Nanobody substitutions against a TF-B3 domain-containing protein

The surface this nanobody covers on the TF-B3 domain-containing protein of Erythranthe guttata takes in a helical stretch near the start of the chain, strand and loop residues at its end, and nearby loops mixing leucines with charged side chains. Every structure and outcome here is calculated by computer, and none is measured.

Target: MQRAAELLARLEQEYNLPSFVKCMLPSNVSQGFWLHLPKKFCTVNLPNEDTPVVLVDELGREHTTSYLLGRNGLSAGWRAFSMKHKLLKGDLLIFLLTEPCKFKVIHFF

Starting nanobody, numbered sequentially along the chain: QVQLVESGGGLVQPGGSLRLSCVDSRSSVSRSQSNWYRQAPGKERELVAALNPKGRTRYADSVKGRFTISRDNAKNTVYLQMRDLKPEDTAVYYCNLGSPPLLRPLPWGQGTQVTVSS

Folding the sequences together gives this model.
Amino acid sequence: MQRAAELLARLEQEYNLPSFVKCMLPSNVSQGFWLHLPKKFCTVNLPNEDTPVVLVDELGREHTTSYLLGRNGLSAGWRAFSMKHKLLKGDLLIFLLTEPCKFKVIHFF
Amino acid sequence: QVQLVESGGGLVQPGGSLRLSCVDSRSSVSRSQSNWYRQAPGKERELVAALNPKGRTRYADSVKGRFTISRDNAKNTVYLQMRDLKPEDTAVYYCNLGSPPLLRPLPWGQGTQVTVSS
Repeated sequence: MQRAAELLARLEQEYNLPSFVKCMLPSNVSQGFWLHLPKKFCTVNLPNEDTPVVLVDELGREHTTSYLLGRNGLSAGWRAFSMKHKLLKGDLLIFLLTEPCKFKVIHFF
Repeated sequence: QVQLVESGGGLVQPGGSLRLSCVDSRSSVSRSQSNWYRQAPGKERELVAALNPKGRTRYADSVKGRFTISRDNAKNTVYLQMRDLKPEDTAVYYCNLGSPPLLRPLPWGQGTQVTVSS
């Protein structure tokens, strides 16, 4: 967490983009594959409706997911992203909103 | 700009060993997560090994037990020691030294070619 917070602060200073960090829980990566997003972030930065959200990984690959407004989270497509990147409990992800409904995702362990 | 250089590749017979090096004059290996990737012809670039600042490592299943990532803080260099090389290990190898991403794909060096052939 501290390492991710330091990187996040540098990225915000350098790019001034909306961002947040998530620590992977079993429910995100092995037991249900649901990713809850920070509510305040979603209210400010995402549409007030269910909408596709694209995740761009560190290799530039795009992964389409479904943002569900009623649950403030990513549902469809998140399992595929998690499995493709072999995410584990405790891994850290930084989400950087680079375009409307498009996040650059940075993975740390 | 970014001056990241991979070296140490070459042609080697199956079962052989190579040690790759990566230097980035703008990055501190002691404070960054260091990664090695590889890309074989016609395939996606894949993560091979990672080393975090606390010294923990992670490896792709295909190289676990044969490859070792390490660093030398005094030389600000990251290494990938490859042993028991197989033809499947043939690829261009790239490193990434913990730089936060720009809004575009990670800045890559030229890479270093490893060819395993009898």

The nanobody's CDR1 and CDR2 loops gather around target Phe109, its CDR3 reaches target Tyr15 and Leu17, and its framework covers target Leu59. Each mutant is made from, and compared with, the best so far, called the working design. Substitutions are always in the nanobody.

How does P53D/R56F/R58N bind compared with the working design? Result: far more weakly, by prediction. In CDR2, Pro53 rests against target Arg3, Arg56 grazes target Phe109, and Arg58 lies on Phe109 while forming a salt bridge with target Asp91. The mutant cannot be placed reliably. Neutral asparagine cannot keep that bridge, one plausible cause.

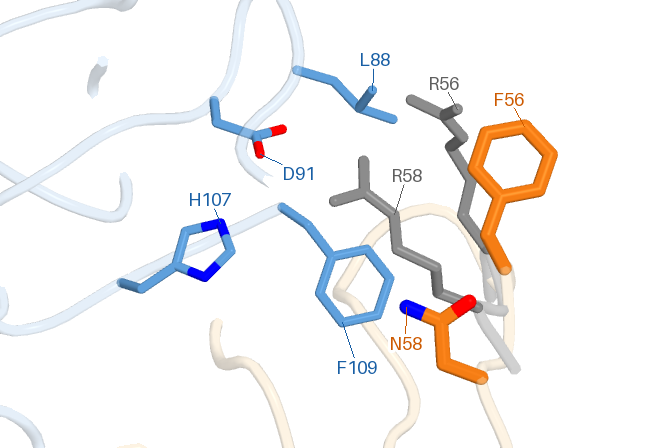
R58N and R56F near target Asp91 and Phe109, with old side chains gray, new ones orange and target residues blue. Dashes in these pictures mark polar contacts in a single prediction; only those that persist from model to model count as bonds in the text.

Does L51A/T57W compromise binding? Result: yes, predicted binding is weaker. Both CDR2 residues only brush target Phe109, yet the mutant's position becomes uncertain. Such faint contacts do not explain the loss.

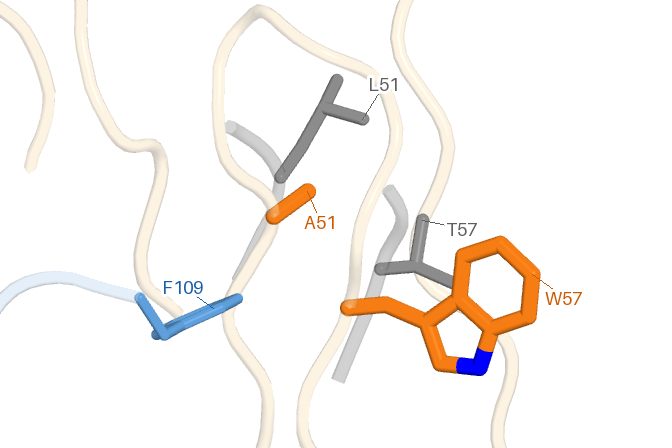
T57W and L51A with target Phe109.

Is R58I/R104Q stronger, weaker or unchanged? Result: a much weaker predicted binder, with no dependable placement. Arg104 in CDR3 only skims target Lys104, so suspicion falls on isoleucine, which cannot pair with target Asp91.

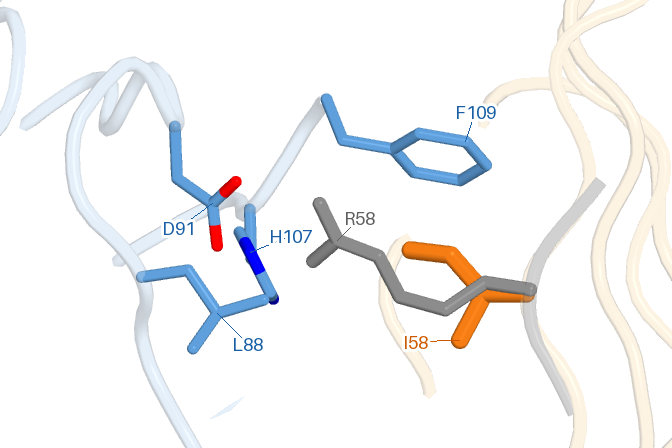
R58I overlaid on the earlier pose, near target Asp91 and Phe109.

How does L51N/L106E compare? Result: it is predicted to bind about as before, and is not kept. Asn51 brushes target Phe109 as leucine did. In CDR3, Leu106 lies against target Glu58, while Glu106 finds no lasting partner, so that contact seems dispensable.

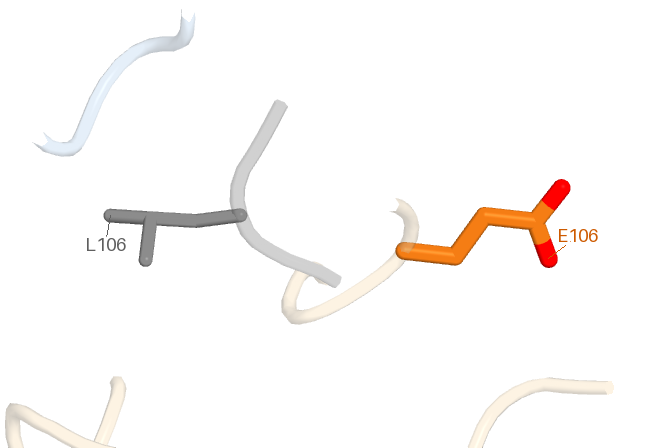
L106E, with the old binder overlaid on the new pose.

Does N52D/T57Q/P101Y hurt binding? Result: yes, severely in the prediction, and no clear pose emerges. Asn52 sits against target Phe109, Thr57 grazes it, and CDR3's Pro101 skims target Tyr15 and Lys104. A negative charge may suit that aromatic ring poorly, though any of the substitutions could be responsible.

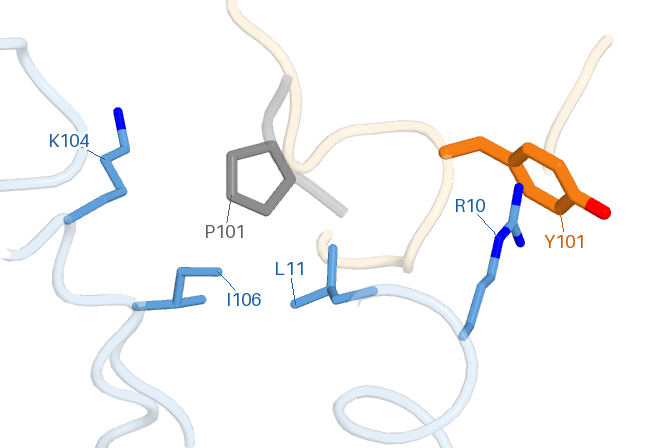
P101Y overlaid on the earlier pose, near target Arg10, Leu11 and Ile106.

Where does R58M/P100V fall: stronger, weaker or unchanged? Result: far weaker as modelled, with its position unresolved. Pro100 has no consistent target contact to lose. Methionine is long and flexible like arginine, but offers target Asp91 no charge.

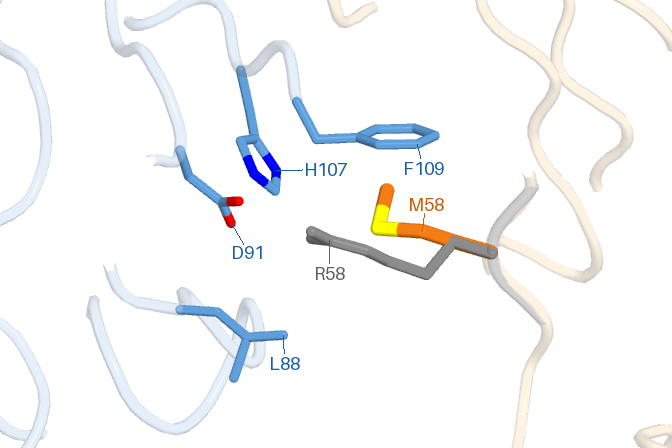
R58M overlaid on the earlier pose, near target Asp91 and Phe109.

How does R58W/P100Q/P101L bind? Result: much more weakly, by prediction, and without a trustworthy pose. Tryptophan could in principle stack on target Phe109, but cannot supply the salt bridge. Removing both prolines may also loosen CDR3.

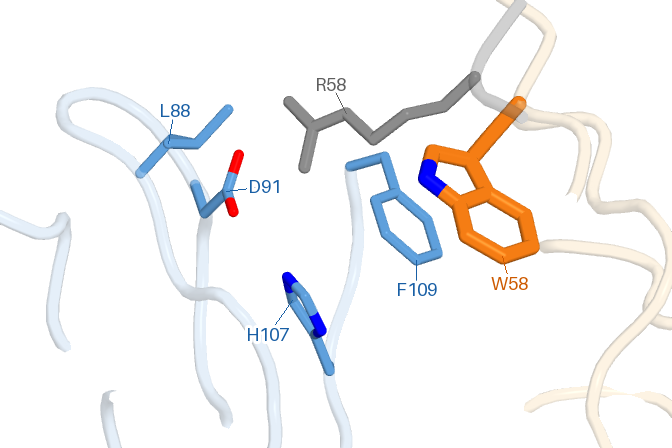
R58W near target Leu88, Asp91 and Phe109.

Does R58Q/L102V compromise binding? Result: yes, predicted binding drops sharply and the placement is unreliable. Glutamine can donate hydrogen bonds but lacks arginine's charge, while valine shortens the CDR3 side chain that leans on target Tyr15. Either could matter.

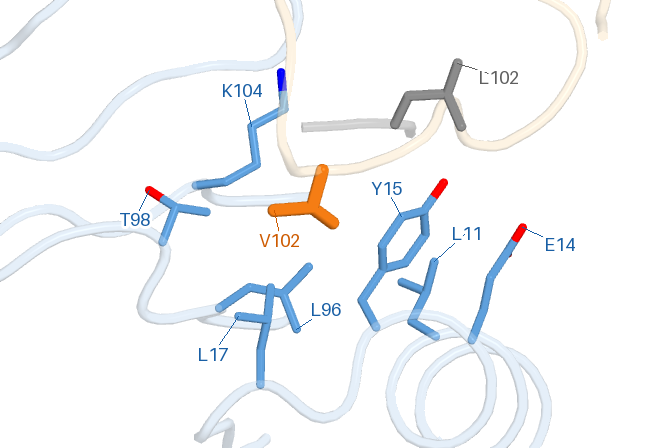
L102V near target Leu11, Tyr15 and Leu17.

Is P53G/T57V a gain, a loss or neither? Result: essentially no predicted change, so the working design stays. Gly53 gives up the contact with target Arg3, and Val57, shaped like threonine, still grazes target Phe109. Neither the proline ring nor the threonine hydroxyl appears essential.

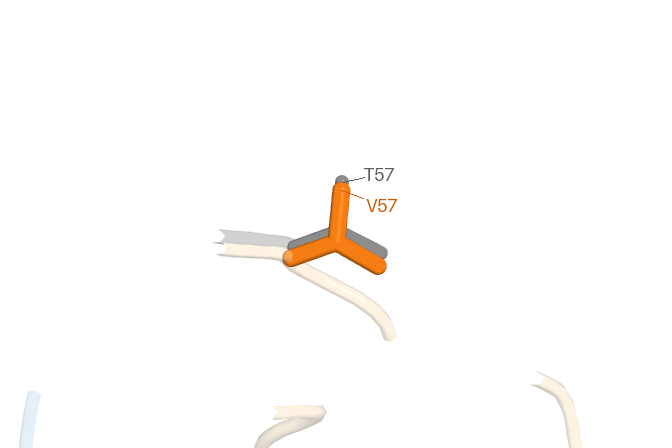
T57V, with no target residue close enough to draw.

How does Q33D/L106F compare with the working design? Result: its computed binding is far weaker, with no settled pose. Gln33 in CDR1 lies against target Phe109, and Leu106 against target Glu58. Since Leu106 proved replaceable earlier, the short, charged aspartate is the likelier cause, although phenylalanine's bulk could contribute.

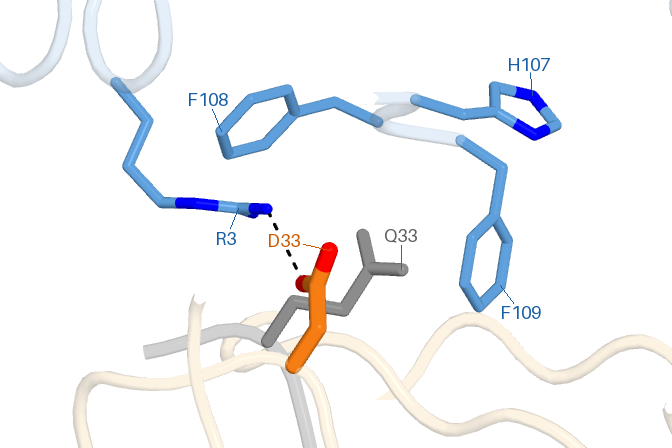
Q33D near target His107, Phe108 and Phe109.

Does R58G/P101Y impair binding? Result: yes, heavily as modelled, and the complex is uncertain. Glycine removes both the bridge to target Asp91 and the cover over target Phe109. Tyrosine, meanwhile, adds bulk where Pro101 only skims the target.

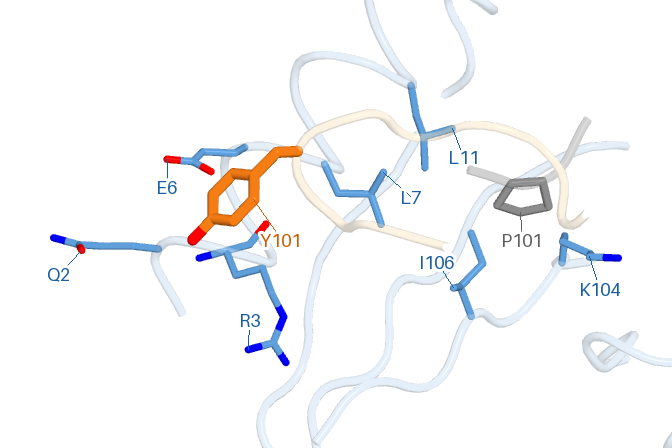
P101Y overlaid on the earlier pose, near target Leu7, Leu11 and Ile106.

Is N52M/L102W/P105W stronger, weaker or the same? Result: a far weaker predicted binder, again without a reliable placement. Asn52 meets target Phe109, Leu102 meets target Tyr15, and Pro105 has no regular partner. All the replacements are larger, so crowding is a possibility.

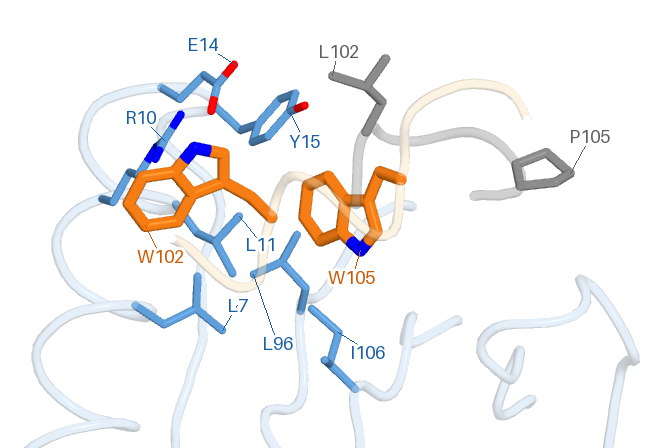
L102W and P105W overlaid on the earlier pose, near target Arg10, Leu11 and Tyr15.

How does P53T/P105N bind? Result: more tightly, by prediction, and it becomes the working design. Thr53 touches target Arg3 as proline did, Asn105 still has no consistent partner, and nanobody Leu103 loses target Tyr15 and Leu17. These contacts do not explain the gain; replacing prolines may let the loops settle differently.

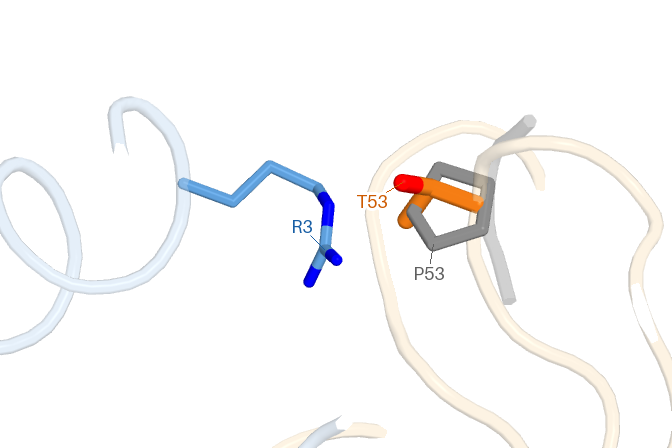
P53T beside target Arg3.

Does Q33D/R58L compromise binding? Result: yes, predicted binding falls steeply, leaving no credible pose. In the working design, Gln33 contacts target Phe108 and Phe109 and hydrogen-bonds to the latter's backbone, while Arg58 contacts target Leu88 and Phe109 and pairs with Asp91. Aspartate loses glutamine's reach and hydrogen-bond donor, and leucine loses the charge, so both are suspect.

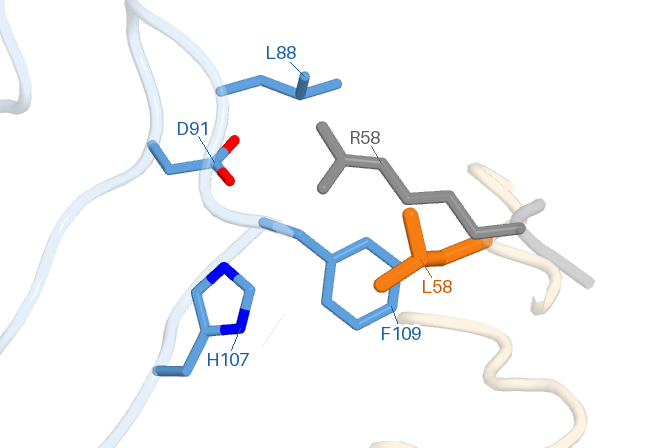
R58L near target Leu88, Asp91 and Phe109.

Is G98A/L102Y stronger, weaker or unchanged? Result: a stronger predicted binder, and both substitutions are carried forward. In CDR3, Ala98 reaches target Phe108, where glycine had no lasting contact. Leu102 leaned on target Tyr15; Tyr102 instead hydrogen-bonds to it through its own backbone. The pose shifts: nanobody Gln33 bonds to the backbone of target His107, and nanobody Pro100 leaves target Glu58 to touch Arg10 and bond through its backbone to Tyr15. The added methyl may fill a small gap, but the credit cannot be divided.

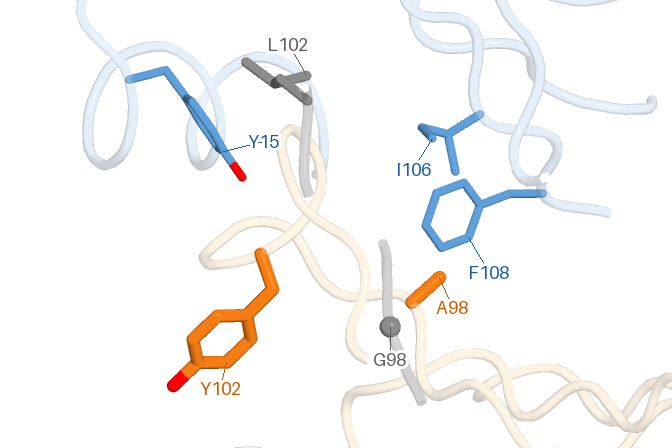
L102Y and G98A near target Tyr15, Ile106 and Phe108, with the old binder overlaid on the new pose.

How does R56N/P101S/R104P compare? Result: it is predicted to bind more tightly, and becomes the working design. Asn56 grazes target Phe109 as arginine did. With serine at 101, that position's backbone hydrogen bond moves from target Tyr15 to Arg10. Pro104 loses arginine's backbone bond to Tyr15 but keeps touching Tyr15 and Leu17 and adds target Leu11, a nonpolar patch that plausibly suits its ring. The backbones of nanobody Pro100 and Leu103 also bond to Arg10, and Pro100 trades its earlier Arg10 packing and Tyr15 bond for contact with target Phe108. Gln33 loses its bond to target His107. No single substitution can claim the gain.

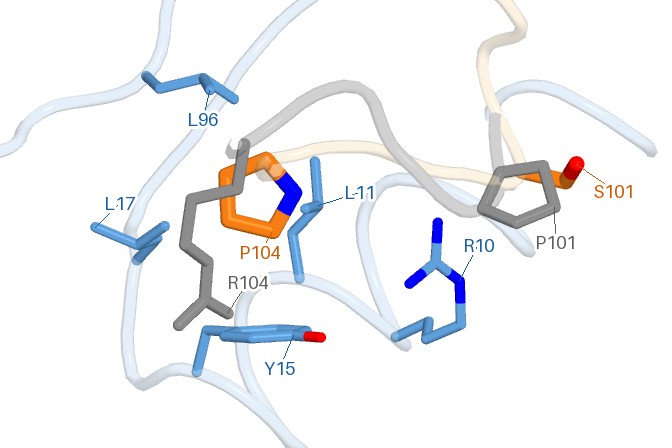
R104P and P101S near target Arg10, Leu11, Tyr15 and Leu17, with the old binder overlaid on the new pose.

The best design overall is therefore P53T/R56N/G98A/P101S/L102Y/R104P/P105N. Its predicted binding is far better than the start's, though its modelled interface is only moderately certain.

Final nanobody: QVQLVESGGGLVQPGGSLRLSCVDSRSSVSRSQSNWYRQAPGKERELVAALNTKGNTRYADSVKGRFTISRDNAKNTVYLQMRDLKPEDTAVYYCNLASPSYLPNLPWGQGTQVTVSS

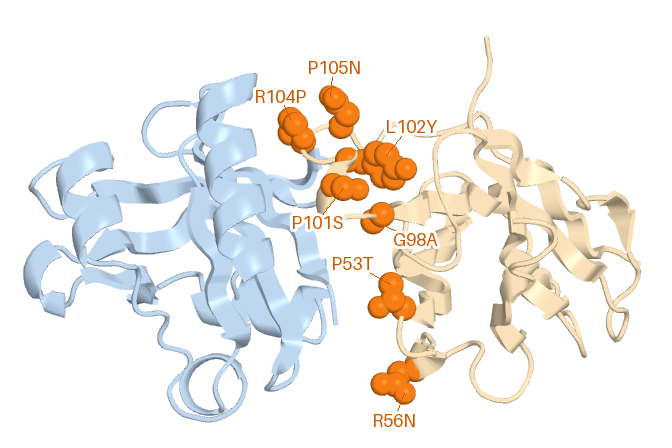
The final complex, target pale blue and nanobody pale orange, with side chains that differ from the start as orange spheres.

What does this target want? The predictions favor enclosing target Phe109 with nanobody Gln33, Ala50, Asn52 and Arg58, the two amides bonding to its backbone and the long, positive arginine pairing with target Asp91. In CDR3 they favor compact nonpolar side chains, Ala98 and Pro100 against target Phe108 and Pro104 against target Leu11, Tyr15 and Leu17, with Leu103 on target Ile94 and Ile106 and the loop's backbone facing target Arg10. The framework, never varied, sets Tyr37, Arg45 and Trp108 on target Leu59 and acidic Glu44 against target Arg61 and Lys84.

The predictions argue against replacing Arg58, putting aspartate at 33, changing Asn52, or placing a bulky side chain at 101. Every such mutant fares far worse, but each carries other substitutions too, so these warnings remain inferences.